# Substitutions in a nanobody directed at a mycobacterial TetR regulator

A tryptophan marks the site on the target, a TetR family transcriptional regulator from Mycobacterium. It lines a largely nonpolar pocket between helices, with acidic residues nearby. The structures and binding effects described here are all computed, and none is measured experimentally.

Target sequence: MADLVAASGASIGSIYHHFGGKTELFLAMFEQMANAVDRRIEKTMREAGDGADPRRIFELHVRAYLAAMWENRRLARVLTSEDTPPGFEAARRGRMQAAFRHWMAVLELDRSVRGQLLRRVLVATIAESSLMVAECEDPDDVPAITDAAVEWIDRIIG

Starting nanobody: QVQLQESGGGLVQAGGSLRLSCAASGRTYSINIMGWYRQAPGKERELVATITLLGRANYADSVRGRFTIARDNAKNTVYLQMNSLNPEDTAVYYCNAKAWYFARGEEEDYWGQGTQVTVSS

This is the structural model for those sequences.
């Protein structure tokens, strides 16, 4: 929100009117964030090069996601704030969980109840790490959080 | 956002072999599964074979043991080796890639233009 207001020079009410309401604005901001995540994944995967194994592919997606959260942290903070339109938080969470589960599909985790729990733990780990990254004051904490998340995910998978 | 280019089709006598290739370009980082489908005249498009990023292959019953799918991740290319071909294998063969993007929120199918395989008796 603040970045949009600062960039445009417009009032909050004027911005809401331009987008057709608060819900429409939040959907547009989410689209912007989602596209940024995709662009960062593309950059990360291109720079990593050929022949990555499944663990590395998943790791690179996690790293790309957290990098996108940091790079777009002002937008991320607005999208995760407590002042969002009705139903938006559930929809955002659903999209994020679907993405994490899709990325971890490369791991081919077992389909038992134990594997189902593991998937939930991995989803929670990435989600919490992204919130911490978006709220960082010291940019040096970002790689520390990211490396820890990747290390713990690797240990948890076994 | 993904473009697929097939090659390797043609005319072959029964009992012969052909090797199809499909190169993917564009936003290929999003591709998890690649495969081959075929469509004979007057029939619906049917699955022939799929292969995951890890190399796990799946085959239609009609081709199992005769066809082999392989994937070169470094080249973003999938291959279909077709041996012991018979006239029933005559069809247009389509390359398929299944990709997922965060902004889309769902799996998308991408298709090549198709390559004709004709098996004469």
């Amino acid at each position: 929100m603040a970045d949009l207001v600062a960039a445009s020079g417009a009032s909050i009410g004027s911005i809401y009117h331009h987008f057709g309401g608060k819900t429409e604005l939040f959907l547009a901001m989410f689209e912007q964030m989602a596209n940024a995540v995709d662009r960062r994944i593309e950059k990360t995967m291109r720079e990593a090069g050929d022949g990555a194994d499944p663990r590395r592919i998943f790791e690179l997606h996690v790293r790309a996601y957290l990098a996108a959260m940091w790079e777009n942290r002002r937008l991320a903070r607005v999208l995760t704030s407590e002042d969002t339109p009705p139903g938006f938080e559930a929809a955002r969470r659903g999209r994020m969980q679907a993405a994490f589960r899709h990325w971890m599909a490369v791991l081919e985790l077992d389909r038992s109840v134990r594997g189902q729990l593991l998937r939930r733990v991995l989803v929670a780990t990435i989600a919490e790490s992204s919130l911490m990254v978006a709220e960082c004051e010291d940019p040096d904490d970002v790689p520390a959080i990211t490396d820890a998340a990747v290390e713990w995910i690797d240990r948890i998978i076994g | 956002q993904v473009q697929l280019q097939e090659s390797g089709g043609g005319l072959v006598q029964a009992g012969g072999s052909l090797r199809l290739s499909c190169a993917a370009s564009g936003r290929t980082y999003s591709i998890n599964i690649m495969g081959w489908y075929r469509q004979a005249p007057g029939k619906e498009r049917e699955l022939v074979a799929t292969i995951t990023l890890l190399g796990r292959a799946n085959y239609a019953d009609s081709v199992r043991g005769r066809f082999t799918i392989a994937r070169d991740n470094a080249k973003n290319t999938v291959y279909l080796q077709m041996n012991s071909l018979n006239p029933e294998d005559t069809a247009v063969y389509y390359c398929n890639a299944k990709a997922w993007y965060f902004a889309r929120g769902e799996e998308e199918d991408y298709w090549g233009q198709g390559t004709q395989v004709t098996v004469s008796s």

Numbering runs sequentially along each chain and follows no antibody scheme. Initially, binder F102 in CDR3 lies against that tryptophan, target W103, while CDR1 meets the helix bearing target E42 and CDR2 reaches target E108. All substitutions are in the binder, and each variant is compared with the parent sequence, the best design up to that point.

(1) F102Y+G105R alters CDR3, where F102 sits among target F30, A34, V37, R95, M96, A99 and W103, and G105 grazes R95. Predicted binding is weaker, and the parent stays. Y102 reaches target Y65 but loses F30 and R95, while R105 lies against the similarly charged R95. Burial of a hydroxyl, charge repulsion or both may be responsible.

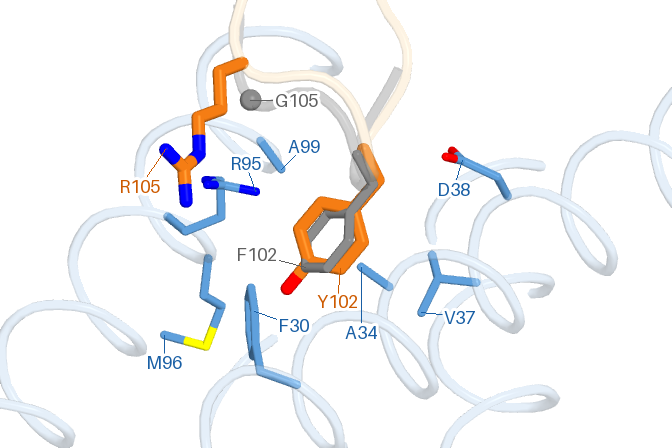
F102Y+G105R near target F30, A34 and R95, with old side chains gray, new ones orange and target residues blue. The close-ups each come from a single predicted structure, whose polar contacts are dashed; the text goes by what most predictions agree on, which may be fewer bonds.

(2) Y29D replaces a CDR1 tyrosine that rests on target I41, E42 and M45 and hydrogen-bonds to the D38 backbone. The substitution is predicted to be deleterious and is dropped. The variant cannot be placed reliably, but target D38 and E42 would plausibly repel another carboxylate.

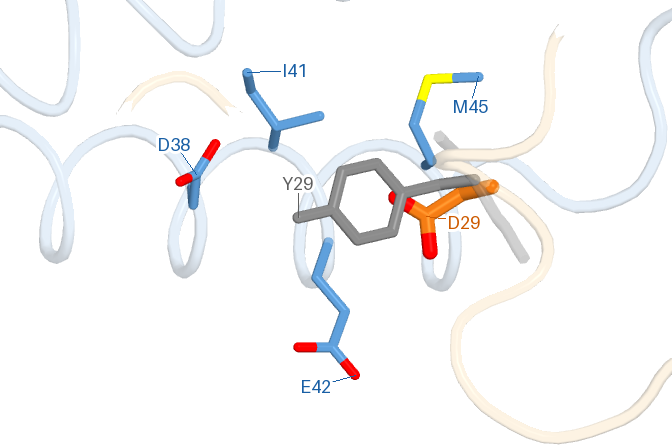
Y29D beside target D38, I41, E42 and M45.

(3) Y29F+W100Y removes that tyrosine's hydroxyl and changes a CDR3 tryptophan lying against target A98, A99 and H102. This variant is predicted to bind better and becomes the parent sequence. F29 keeps target I41 and E42, while Y100 keeps A99 and H102 and hydrogen-bonds to the A99 backbone. Binder A103 loses its backbone bond to target R95. The new bond may help, but neither substitution is tested alone.

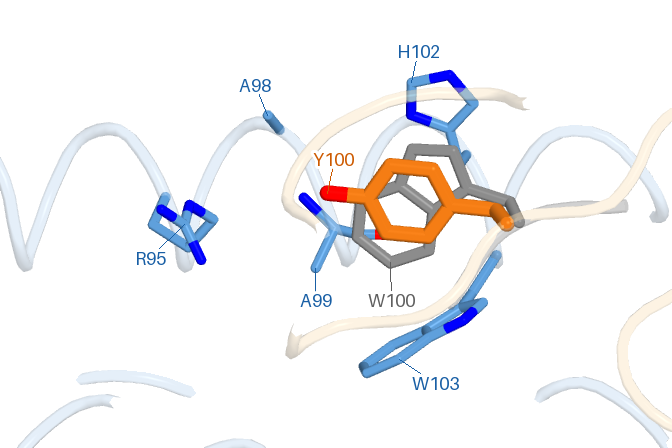
W100Y beside target A98, A99, H102 and W103.

(4) R56N+Y100L+E107S replaces CDR2 R56, which forms a salt bridge with target E108, along with Y100 on target A99 and H102, and CDR3 E107, which skims H102. Predicted binding is much weaker, and the variant is discarded. No dependable structure emerges; loss of the ion pair and the ring could both contribute.

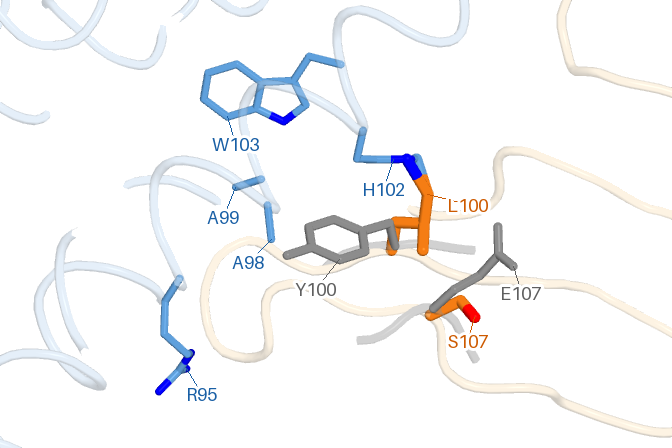
Y100L+E107S near target R95, A99 and H102.

(5) A103S adds a hydroxyl to a CDR3 alanine that touches target A34 and N35 and bonds to D38 through its backbone. The change is predicted to be neutral and is not kept. Serine adds hydrogen bonds to target N35 and D38, which may only repay the cost of shedding water.

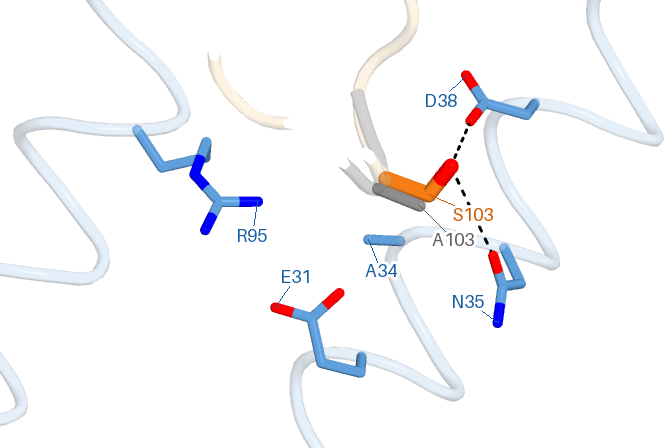
A103S beside target A34, N35 and D38.

(6) A103L+G105Y+E107Q enlarges the same alanine and changes G105 and E107, which lightly touch target R95 and H102, respectively. The combination is expected to reduce affinity sharply, so the parent stands. Its contacts are uncertain, though the bulkier side chains may not fit against the helices.

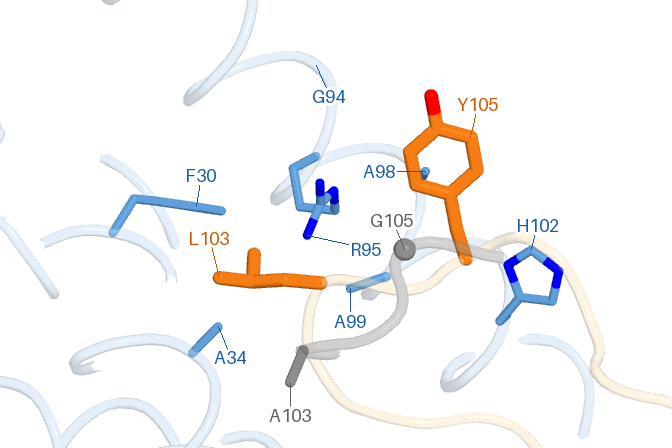
A103L+G105Y overlaid on the parent's pose, near target A34, R95 and A98.

(7) L54N puts an amide in place of a CDR2 leucine that contacts target P54 and V106. Predicted binding is stronger, and N54 is carried forward. Asparagine retains those contacts and hydrogen-bonds to target E108 and the V106 backbone, while binder framework residue A74 regains contact with target D50. A polar side chain probably suits this helix end because it can satisfy groups that leucine cannot.

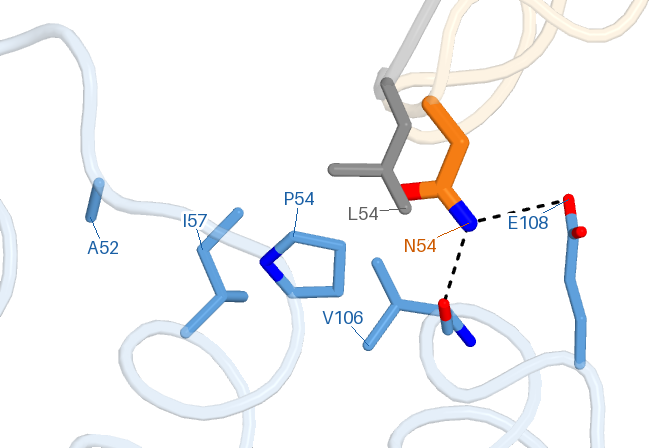
L54N among target P54, V106 and E108.

(8) F29Q removes the CDR1 ring, which in the current parent lies on target M45 and R46. Predicted binding is essentially unchanged, and F29 stays. Glutamine touches target E42, M45 and R46, suggesting that a ring is dispensable here. Binder S30 and A103 gain hydrogen bonds to target E42 and R95, respectively, while N54 loses its bond to target V106.

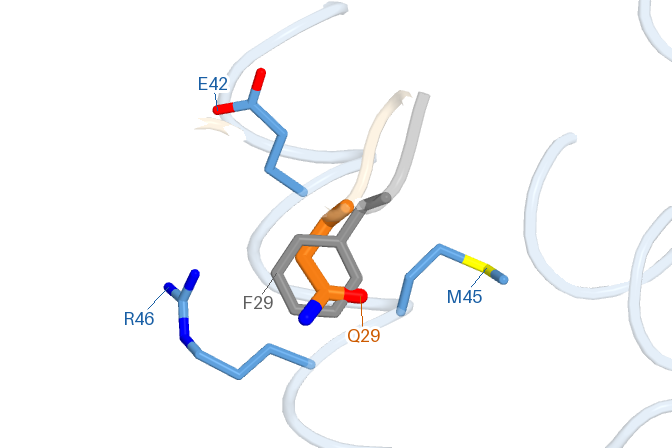
F29Q beside target E42, M45 and R46.

(9) R27Y+L53N+Y100P alters all three loops. R27 forms a salt bridge with target E42, L53 has no persistent partner, and Y100 now rests on target A99, H102 and W103. The variant is predicted to bind far worse and is set aside. Its placement is unresolved, but proline may distort CDR3, and tyrosine cannot preserve the ion pair.

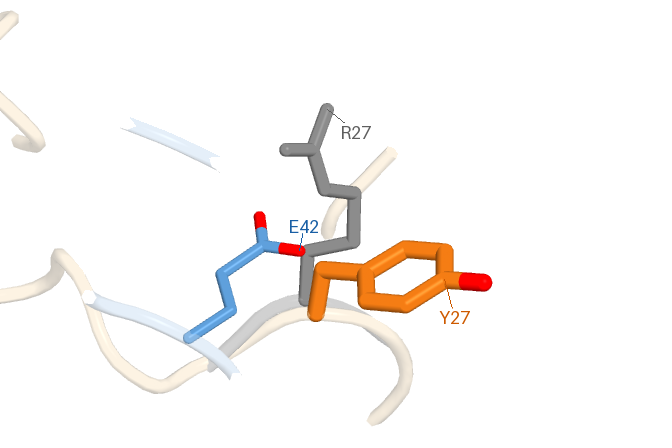
R27Y overlaid on the parent's pose, beside target E42.

(10) R27K+F29W+Y100M changes the residues facing target E42, the M45/R46 surface and the A99/H102/W103 patch, respectively. The net effect is predicted to be neutral, leaving the parent in place. K27 loses the salt bridge, W29 covers target I41, E42 and M45, and M100 keeps the patch while adding a backbone bond to W103. Binder L53 gains target V106, and F102 trades target F30 for Y65. Gains and losses may cancel.

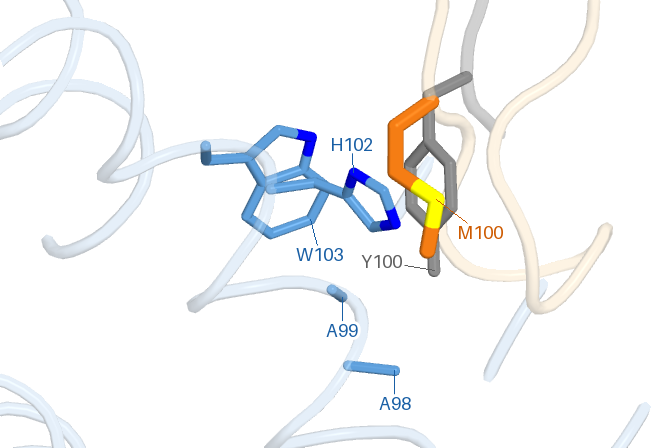
Y100M beside target A99, H102 and W103.

(11) Y101K+F102I replaces a CDR3 tyrosine that only brushes target D38, together with the phenylalanine in the pocket. Predicted binding is much weaker, and neither is kept. K101 remains marginal, while I102 keeps the backbone bonds but no longer reaches target F30 or W103. Other contacts also lapse, including the salt bridge from binder R27. An underfilled pocket is the likeliest cause, although lysine may contribute.

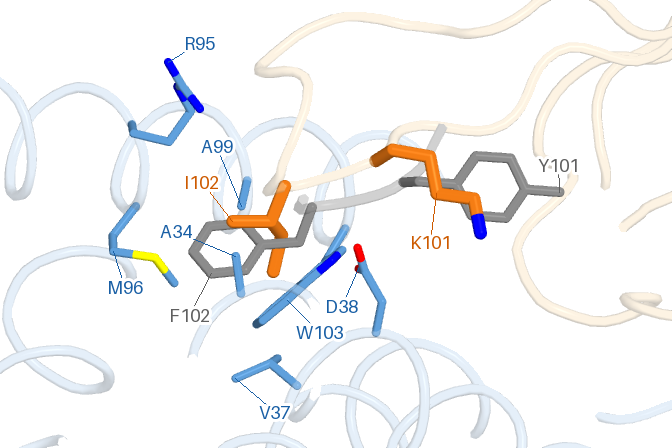
Y101K+F102I near target V37, D38, M96 and W103.

(12) Y100L+F102H changes both CDR3 rings that contact target A99 and W103. The pair is predicted to be strongly deleterious and is rejected. No trustworthy arrangement is obtained. Histidine may be too small and polar for the pocket, but its effect cannot be separated from that of leucine, also present in variant 4.

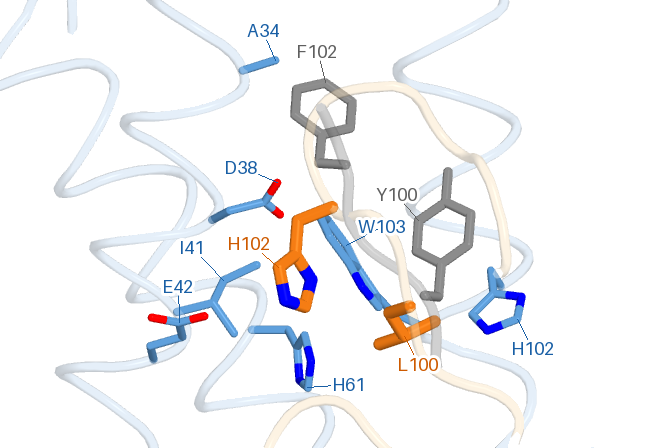
Y100L+F102H overlaid on the parent's pose, near target A34, D38, H102 and W103.

(13) S30G+T52N+A103S changes CDR1 S30 and CDR2 T52, neither in steady contact with the target, and the alanine beside target A34, N35 and D38. The set is expected to enhance affinity and enters the parent sequence. G30 stays unengaged, N52 hydrogen-bonds to target E108, and S103 bonds to N35 and D38. Because A103S alone is predicted to be neutral in an earlier parent, N52 is a plausible contributor, though glycine could also affect loop shape.

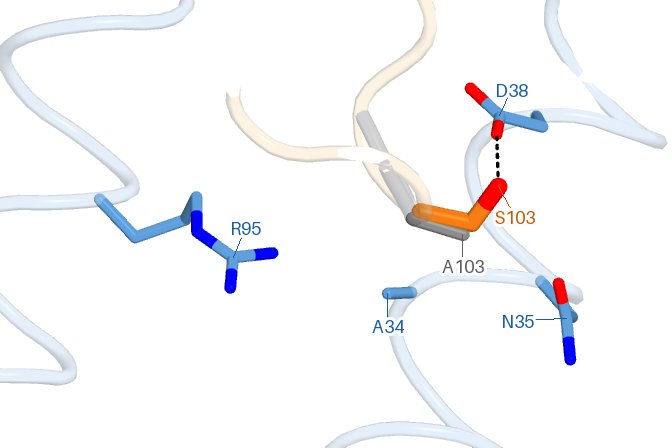
A103S with target A34, N35, D38 and R95.

(14) L53V shortens a CDR2 side chain that lacks a lasting target contact. Predicted binding is about the same, and leucine remains. Valine only grazes target V106, consistent with a peripheral position.

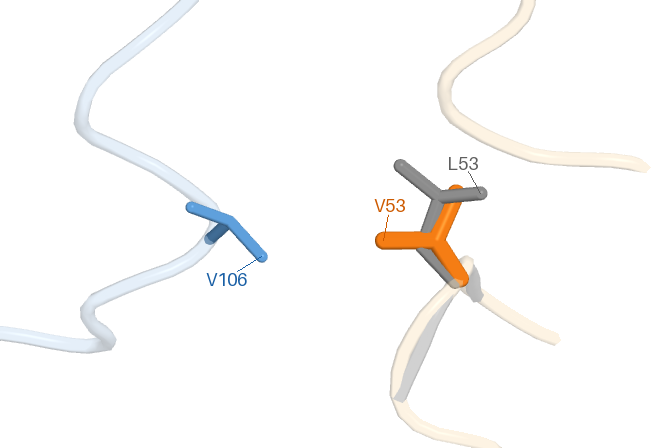
L53V beside target V106.

(15) L53V+E107P repeats that substitution and replaces the CDR3 glutamate at the edge of target H102. Affinity is expected to be similar, so the parent is retained. V53 again skims target V106, and proline settles against H102, apparently too peripheral a contact to matter.

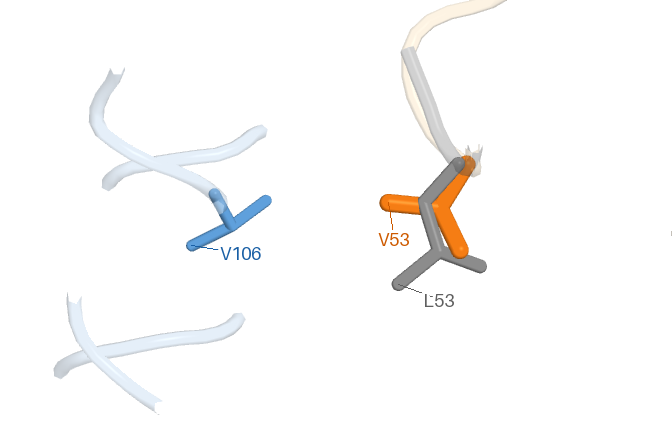
L53V, from the double substitution, near target V106.

(16) F29Y+N54A+Y100W restores the original aromatics and trims the CDR2 amide. In the parent, F29 touches target D38, I41 and E42, N54 bonds to target V106 and E108, and Y100 meets target A99, H102 and W103. The variant is predicted to bind worse and is not adopted. Y29 loses target I41, A54 touches only P54, and W100 exchanges W103 for A98. The missing N54 hydrogen bonds may outweigh packing gained by binder L53, R56 and F102, but the reversions could also matter.

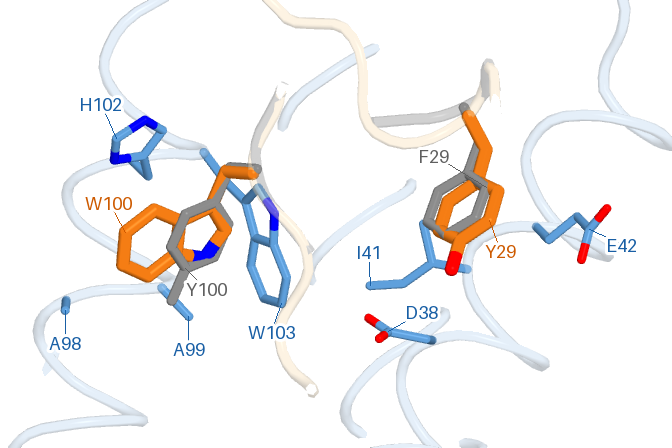
F29Y+Y100W near target D38, E42, A99 and H102.

The best design is variant 13, which carries Y29F+S30G+T52N+L54N+W100Y+A103S. It is predicted to bind far better than the starting nanobody, and its interface is modelled with confidence.

Final sequence: QVQLQESGGGLVQAGGSLRLSCAASGRTFGINIMGWYRQAPGKERELVATINLNGRANYADSVRGRFTIARDNAKNTVYLQMNSLNPEDTAVYYCNAKAYYFSRGEEEDYWGQGTQVTVSS

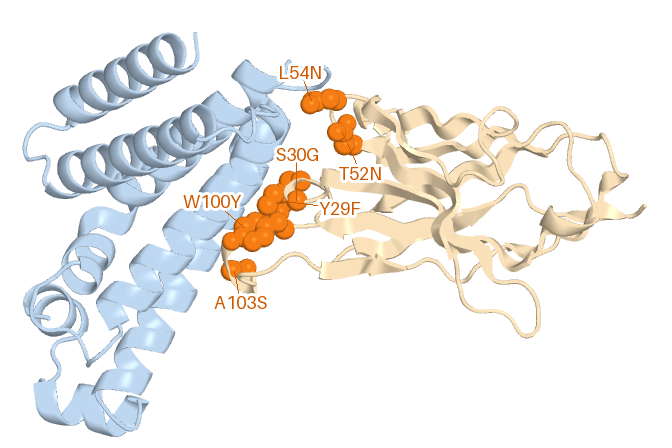
The final complex, with the target pale blue, the binder pale orange and side chains that differ from the start as orange spheres.

For this target, the predictions favor a nonpolar anchor flanked by polar contacts. Phenylalanine at binder position 102 fills the pocket lined by target F30, V37 and W103, supported by tyrosine at 100, where methionine also appears tolerable. In CDR2, asparagines at 52 and 54 and arginine at 56 engage target E108, with the clearest evidence for N54. In CDR1, arginine at 27 pairs with target E42, and position 29 accepts uncharged side chains such as phenylalanine or glutamine. Alanine or serine suits position 103.

The predictions disfavor aspartate at binder position 29. On the less direct evidence of combined substitutions, they also argue against tyrosine, isoleucine or histidine at 102, leucine or proline at 100, and large side chains at 103 and 105.